# Reshaping a minibinder against the acetylase RimI

The binder covers a surface made mostly of loops on RimI, the ribosomal protein S18 acetylase from Nocardioides. Two loops present prolines, aromatic rings and exposed backbone, and a neighbouring helix adds charged side chains. None of these binders has been made or assayed, so every structure and outcome is a prediction.

Target sequence: MIVRRARAADHAAAGAVTLAAYEPFLSGPDDDYAARLADAASRDAEAELWVAVAGEELLGCVTVCPPGSPWREIARDDEGEFRMLAVSPAAQGRGVGRALVEQVLDRFRADGAAAVAMSSLREMTTAHRLYERLGFSRLPERDWHPLPEIDLIAFRREL

Starting binder: MSKQELAAILYRAVKAAENGEPLDDEFKEELREYRDFMENNTDPGYSLLFEYARKYKDVVDRFLA

In silico complex, binder last:
Amino acid sequence: MIVRRARAADHAAAGAVTLAAYEPFLSGPDDDYAARLADAASRDAEAELWVAVAGEELLGCVTVCPPGSPWREIARDDEGEFRMLAVSPAAQGRGVGRALVEQVLDRFRADGAAAVAMSSLREMTTAHRLYERLGFSRLPERDWHPLPEIDLIAFRREL
Amino acid sequence: MSKQELAAILYRAVKAAENGEPLDDEFKEELREYRDFMENNTDPGYSLLFEYARKYKDVVDRFLA
Repeated sequence: MIVRRARAADHAAAGAVTLAAYEPFLSGPDDDYAARLADAASRDAEAELWVAVAGEELLGCVTVCPPGSPWREIARDDEGEFRMLAVSPAAQGRGVGRALVEQVLDRFRADGAAAVAMSSLREMTTAHRLYERLGFSRLPERDWHPLPEIDLIAFRREL
Repeated sequence: MSKQELAAILYRAVKAAENGEPLDDEFKEELREYRDFMENNTDPGYSLLFEYARKYKDVVDRFLA
């Protein structure tokens, strides 16, 4: 398994993996968030899309949001941020989510960031356990609703 | 104004409307600042919040009428 920056050829598969991973938490076929999840090309153009691959198989992806990216939501100026961590349902239990988040941490350590922050759907409890095992802690004062019907809880890890 | 501050103002207005509750004058001033920011800001980093502002524009306008 290799973690690397996405290439244009990865975007369709990354969008599909992202949408498949989030589909159980979406509110139906007209969910506006689904289009943003599927559009990996815009994410890679405006932020940094990173992929985990094994041969030709795309196992997962994550959107890295450095300072200046329009994709940032809750991080302060001295913090890194990531969004839309997704692991293919077929690749679960292989350490893909850990590998992607560890790359995010290394990416922001190289920038000299003080911490990494992110917010996650309250219902994504498997992801929350992963973040806790990787040294993230709850940051309740940054919990928020980007839409009234979307409930995000915040996590932060010092670097 | 941060994305979280803008989202919190909208959240409170939408919940008050759903519950049939009025907003006090102090919060109405915050809601006016929200509307002015969203109507005059061109930063592409706020594009998702601009879409949300359009979706709930009628709610905001009814409170500020």

The binder's first helix lies along target residues R142 to P148, with K3 reaching the other loop at P70 and R72. Its third helix spans the target's R36 and L147 to E149. Each step makes two replacements in the binder and is compared with the parent, the best design so far.

## Q to N at position 4, P to E at position 44

The modelled interface deteriorates sharply, and the variant cannot be placed reliably. Binder Q4 packs against target I74, R142 and W144 and hydrogen-bonds to the R142 backbone, whereas P44 only grazes target P70. The shorter asparagine may fall short of that bond.

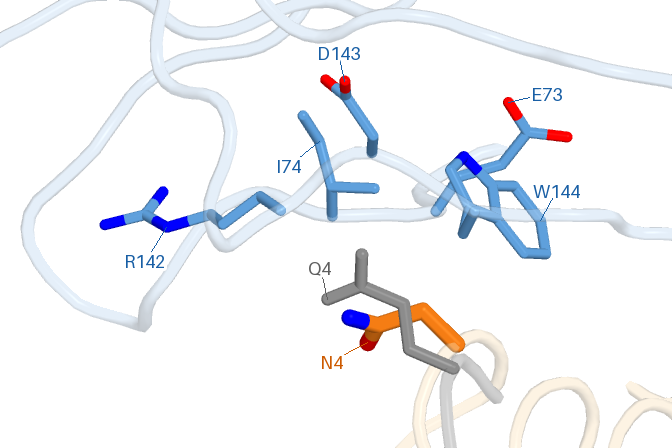
Q to N at position 4 near target I74, R142 and W144, with the old side chain gray, the new one orange and target residues blue. Throughout, dashed lines are the polar contacts of just the one model drawn; the text goes by what most predictions agree on, which may be fewer bonds.

## K to M at position 3, A to V at position 7

Predicted binding is far weaker, with no dependable pose. Methionine lacks the amino group that binder K3 offers to the backbone of target P70 and R72. Valine may also crowd target W144, where A7 rests.

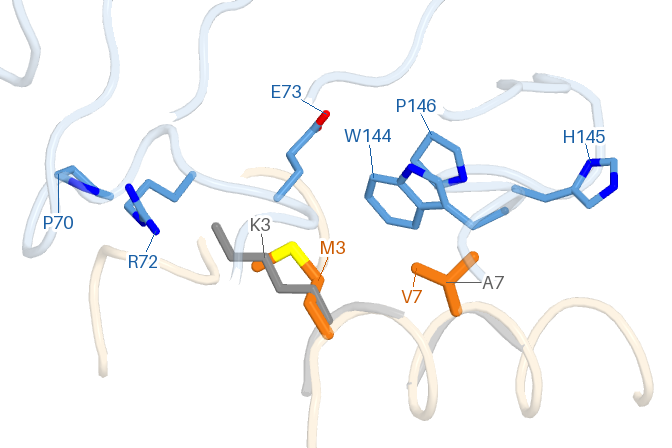
K to M at position 3 and A to V at position 7, overlaid on the parent's pose near target P70, R72 and W144.

## L to Q at position 49, Y to Q at position 56

The modelled interface holds level, and the parent stays. Neither glutamine makes a lasting contact, so binder Y56's packing on target P148 and hydrogen bond to E149 appear dispensable here. Binder K55 trades its salt bridge with target E149 for packing on D32.

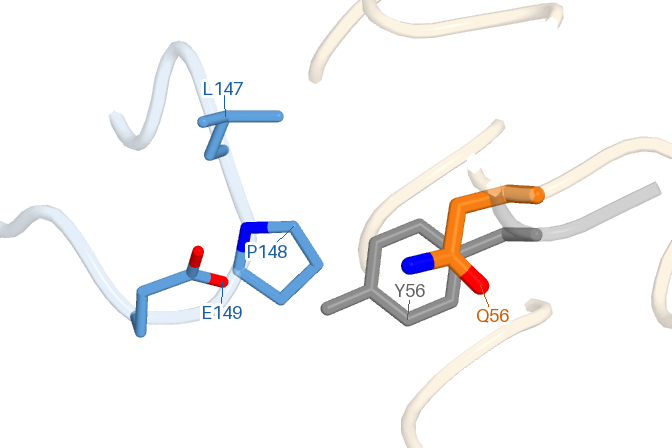
Y to Q at position 56 beside target L147, P148 and E149.

## A to G at position 7, V to Y at position 14

The modelled interface improves greatly, making this the new parent. Glycine gives up alanine's packing on target W144 and just brushes H145 and P146. Tyrosine, like valine, packs on target P148, but its flat ring plausibly covers the proline better.

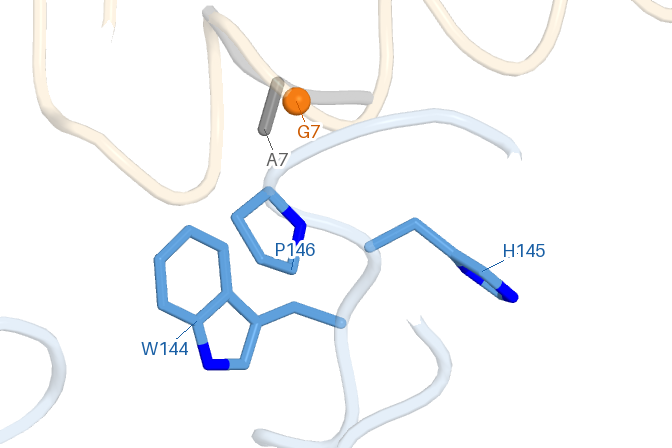
A to G at position 7 beside target W144, H145 and P146.

## K to P at position 3, L to V at position 49

This variant is predicted to bind much more weakly. Proline still touches target W144 but loses lysine's packing on E73 and hydrogen bonds to the P70 and R72 backbone. Valine loses leucine's contact with target P146.

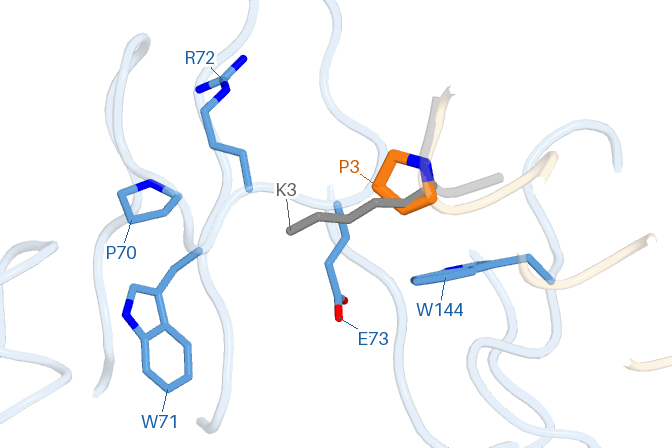
K to P at position 3 near target P70, R72, E73 and W144.

## G to E at position 45, Y to E at position 52

Predicted binding tightens, and both replacements are carried forward. Binder E52 abandons tyrosine's contacts with target D32 and Y33, keeps L147 and forms a salt bridge with R36. Binder E45 hydrogen-bonds to the target's G68 backbone, and K55 now pairs with target D32. Better charge matching along the target's helix is a likely contributor.

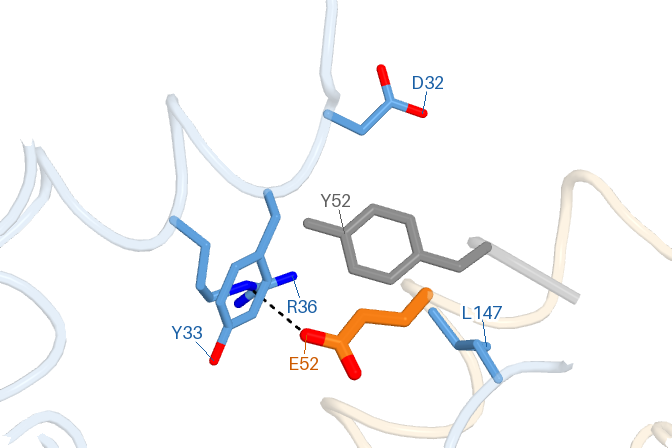
Y to E at position 52 among target D32, Y33, R36 and L147.

## L to Y at position 49, F to K at position 50

The modelled interface improves, and this variant becomes the parent. Leucine hardly reaches target P146, while tyrosine packs against it and hydrogen-bonds to its backbone. Neither residue at binder position 50 engages the target steadily, so Y49 is the more visible explanation.

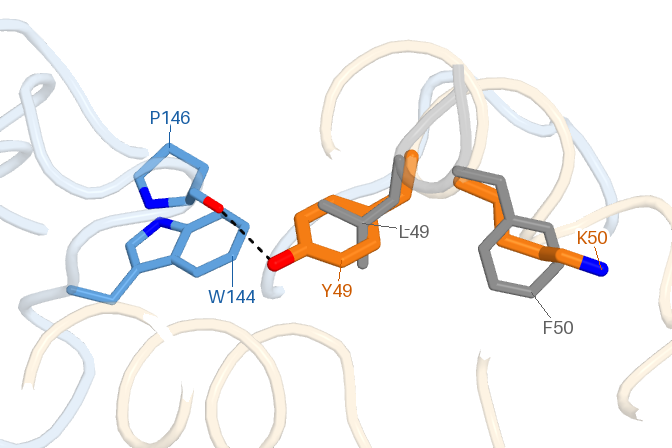
L to Y at position 49 and F to K at position 50, with target W144 and P146.

## P to Y at position 44, Y to M at position 49

Predicted binding is essentially unchanged, so neither replacement is kept. Methionine only skims target W144 and P146, losing the backbone hydrogen bond, while binder Y44 gains packing on target P70. The loss and gain may cancel.

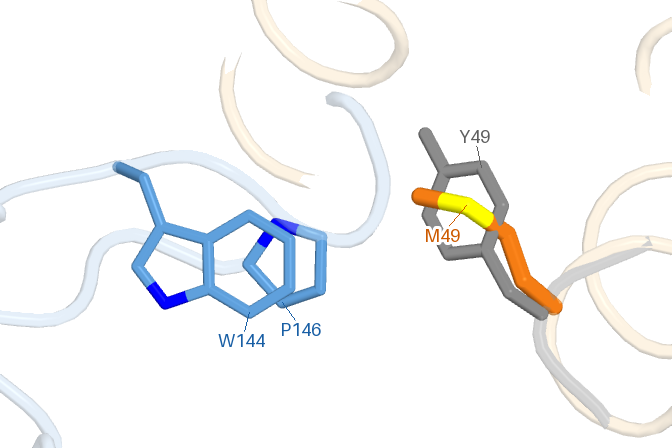
Y to M at position 49 near target W144 and P146.

## G to Y at position 7, L to E at position 10

The modelled interface deteriorates badly. Glutamate loses binder L10's hydrophobic contact with target P148. The new tyrosine packs on target W144, while binder K3 and Q4 lose that ring and K3 loses its bond to P70. The bulkier residue may displace its neighbours.

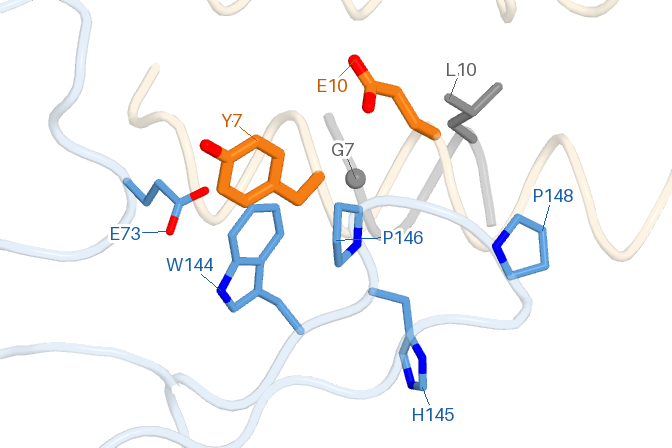
G to Y at position 7 and L to E at position 10, near target W144 and P148.

## E to A at position 45, L to Y at position 48

Predicted binding weakens. Binder L48 nestles among target R36, P70 and W71, but tyrosine retains only R36, suggesting a poorer fit. Position 45 makes only glancing contact before and after, and binder K55's salt bridge with target D32 disappears.

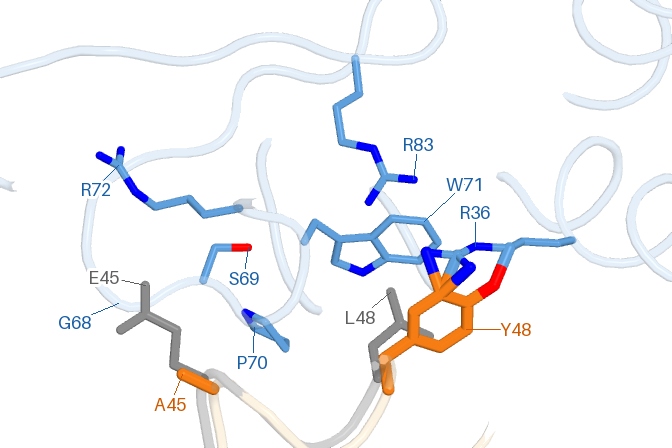
E to A at position 45 and L to Y at position 48, near target R36, P70 and W71.

## K to E at position 3, E to Y at position 45

The variant is predicted to bind far more weakly. Binder E3 loses lysine's backbone hydrogen bonds and brings negative charge close to target E73, a likely repulsion. Binder Y45 packs on and hydrogen-bonds to target P70, but L48 loses its contacts with P70 and W71.

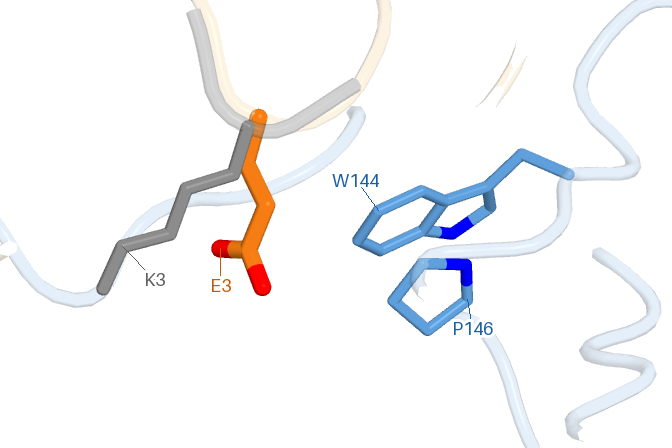
K to E at position 3 with target W144 and P146, the parent overlaid on the new pose.

## Y to N at position 11, L to M at position 48

The modelled interface suffers a large deterioration. Binder Y11 spans target H145 and P148, whereas the smaller asparagine reaches only H145. Methionine keeps target R36 but exchanges P70 and W71 for Y33. Both replacements thus remove packing on a proline, and binder E51 also loses a salt bridge with target R36.

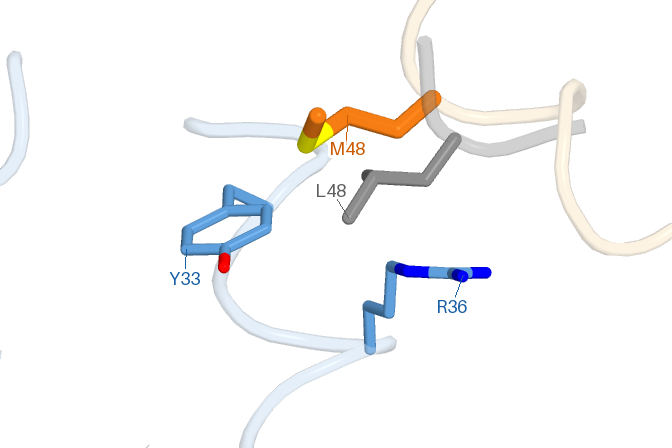
L to M at position 48 near target Y33 and R36, the parent overlaid on the new pose.

## Q to W at position 4, K to Y at position 55

Predicted binding falls steeply, and no trustworthy pose emerges. Tryptophan may be too large for binder Q4's niche among target I74, R142 and W144, and tyrosine cannot reproduce K55's salt bridge with target D32.

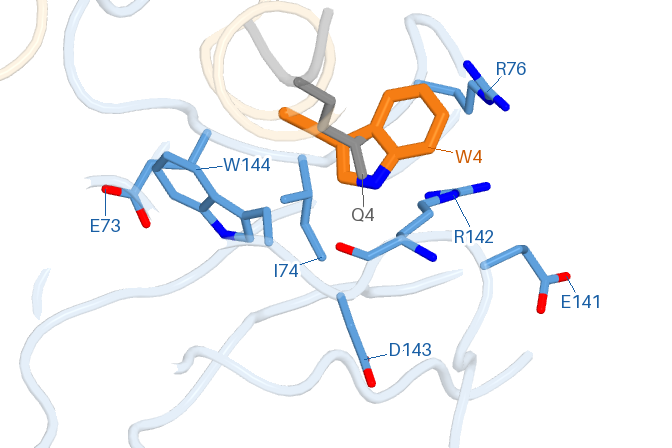
Q to W at position 4 near target I74, R142 and W144.

## E to G at position 45, S to R at position 47

The modelled interface is about as good as before, and the parent stands. Glycine gives up only faint loop contacts, while binder R47 adds a salt bridge with target E46 without evident benefit. Tolerance of G45 hints that E52 mattered more when the two glutamates arrived together.

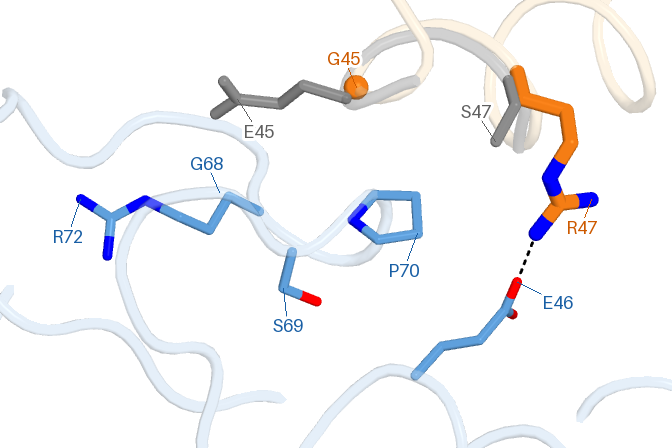
E to G at position 45 and S to R at position 47, near target E46 and P70.

## Y to I at position 14, A to R at position 53

Much weaker binding is predicted. Isoleucine loses binder Y14's packing on target P148 and E149 and its hydrogen bond to E149. Arginine finds no stable partner where alanine grazed target L147. The binder shifts, breaking bonds from K3 to target P70 and from Y49 to target P146.

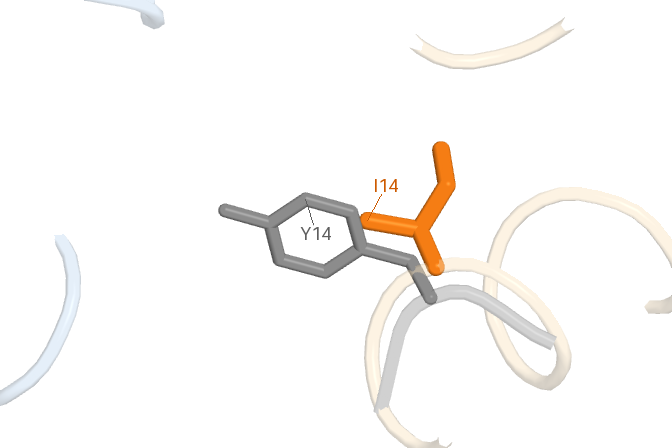
Y to I at position 14, the parent overlaid on the new pose, with no target residue near enough to draw.

## K to F at position 3, Q to D at position 4

The modelled interface deteriorates severely, leaving the binder's placement uncertain. Neither new side chain can ordinarily donate a hydrogen bond, so the links from binder K3 and Q4 to the backbone of target P70, R72 and R142 are probably lost.

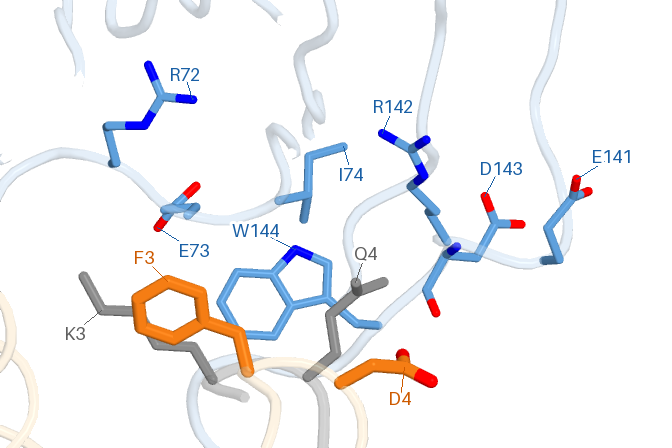
K to F at position 3 and Q to D at position 4, overlaid on the parent's pose near target R72, R142 and W144.

## Y to R at position 14, K to E at position 55

This pair is predicted to bind far more weakly and yields no reliable pose. Arginine might complement target E149, but it removes the binder's ring from P148. Glutamate would put a like charge where binder K55 pairs with target D32.

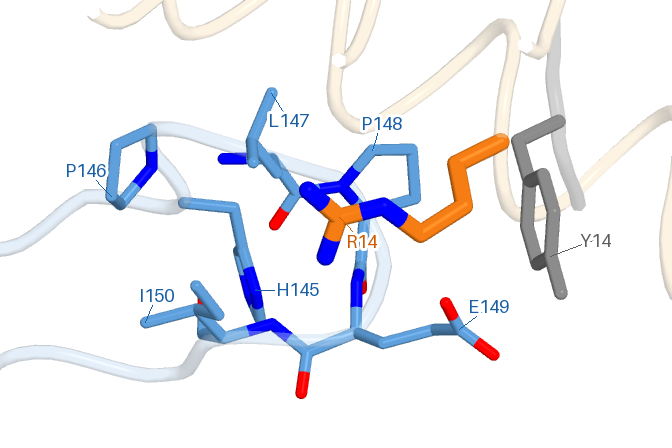
Y to R at position 14, overlaid on the parent's pose near target P148 and E149.

## G to A at position 7, E to G at position 45

Predicted binding stays about level, and the parent is retained. Alanine packs on target W144 and P146, glycine skims the target's G68 to P70, and binder Y49 lets go of P146. Tolerance of A7 suggests that Y14 drove the gain those two positions shared earlier.

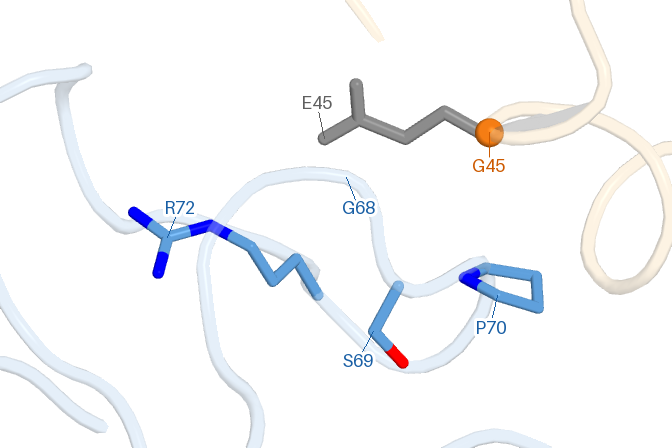
E to G at position 45 beside target G68, S69, P70 and R72.

## The final design

The best design carries G7, Y14, E45, Y49, K50 and E52. It has a confidently modelled interface and is predicted to bind far more tightly than the starting binder.

Final binder: MSKQELGAILYRAYKAAENGEPLDDEFKEELREYRDFMENNTDPEYSLYKEEARKYKDVVDRFLA

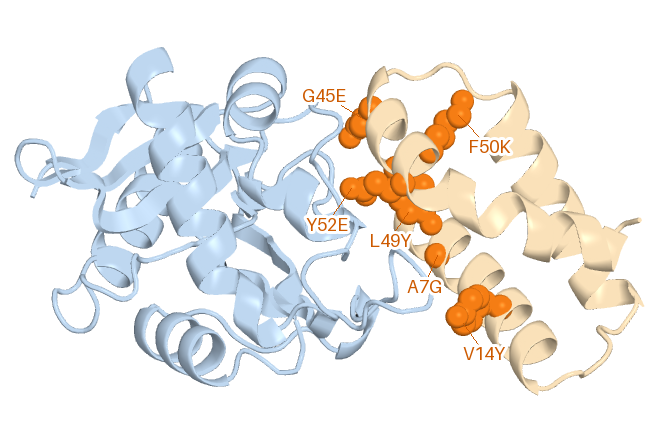
The final complex, target pale blue and binder pale orange, with side chains that differ from the start as orange spheres.

## What this target wants

Because replacements came in pairs, each position's role is an inference. On the binder's first helix, the predictions favor K3 and Q4 as hydrogen-bond donors to the target's backbone, glycine or alanine at position 7 beside target W144, and L10, Y11 and Y14 packed around target P148.

On the third helix, they favor leucine at position 48 against target R36, P70 and W71, an acidic residue at 52 facing target R36, and lysine at 55 facing target D32. Tyrosine at 49 suits target P146, though its hydrogen bond appears expendable. Positions 44, 45, 47 and 56 each accept some change.

The predictions argue against replacing K3 or Q4, adding bulk at position 7, removing the rings at 11 or 14, and placing acidic side chains near target E73 or D32.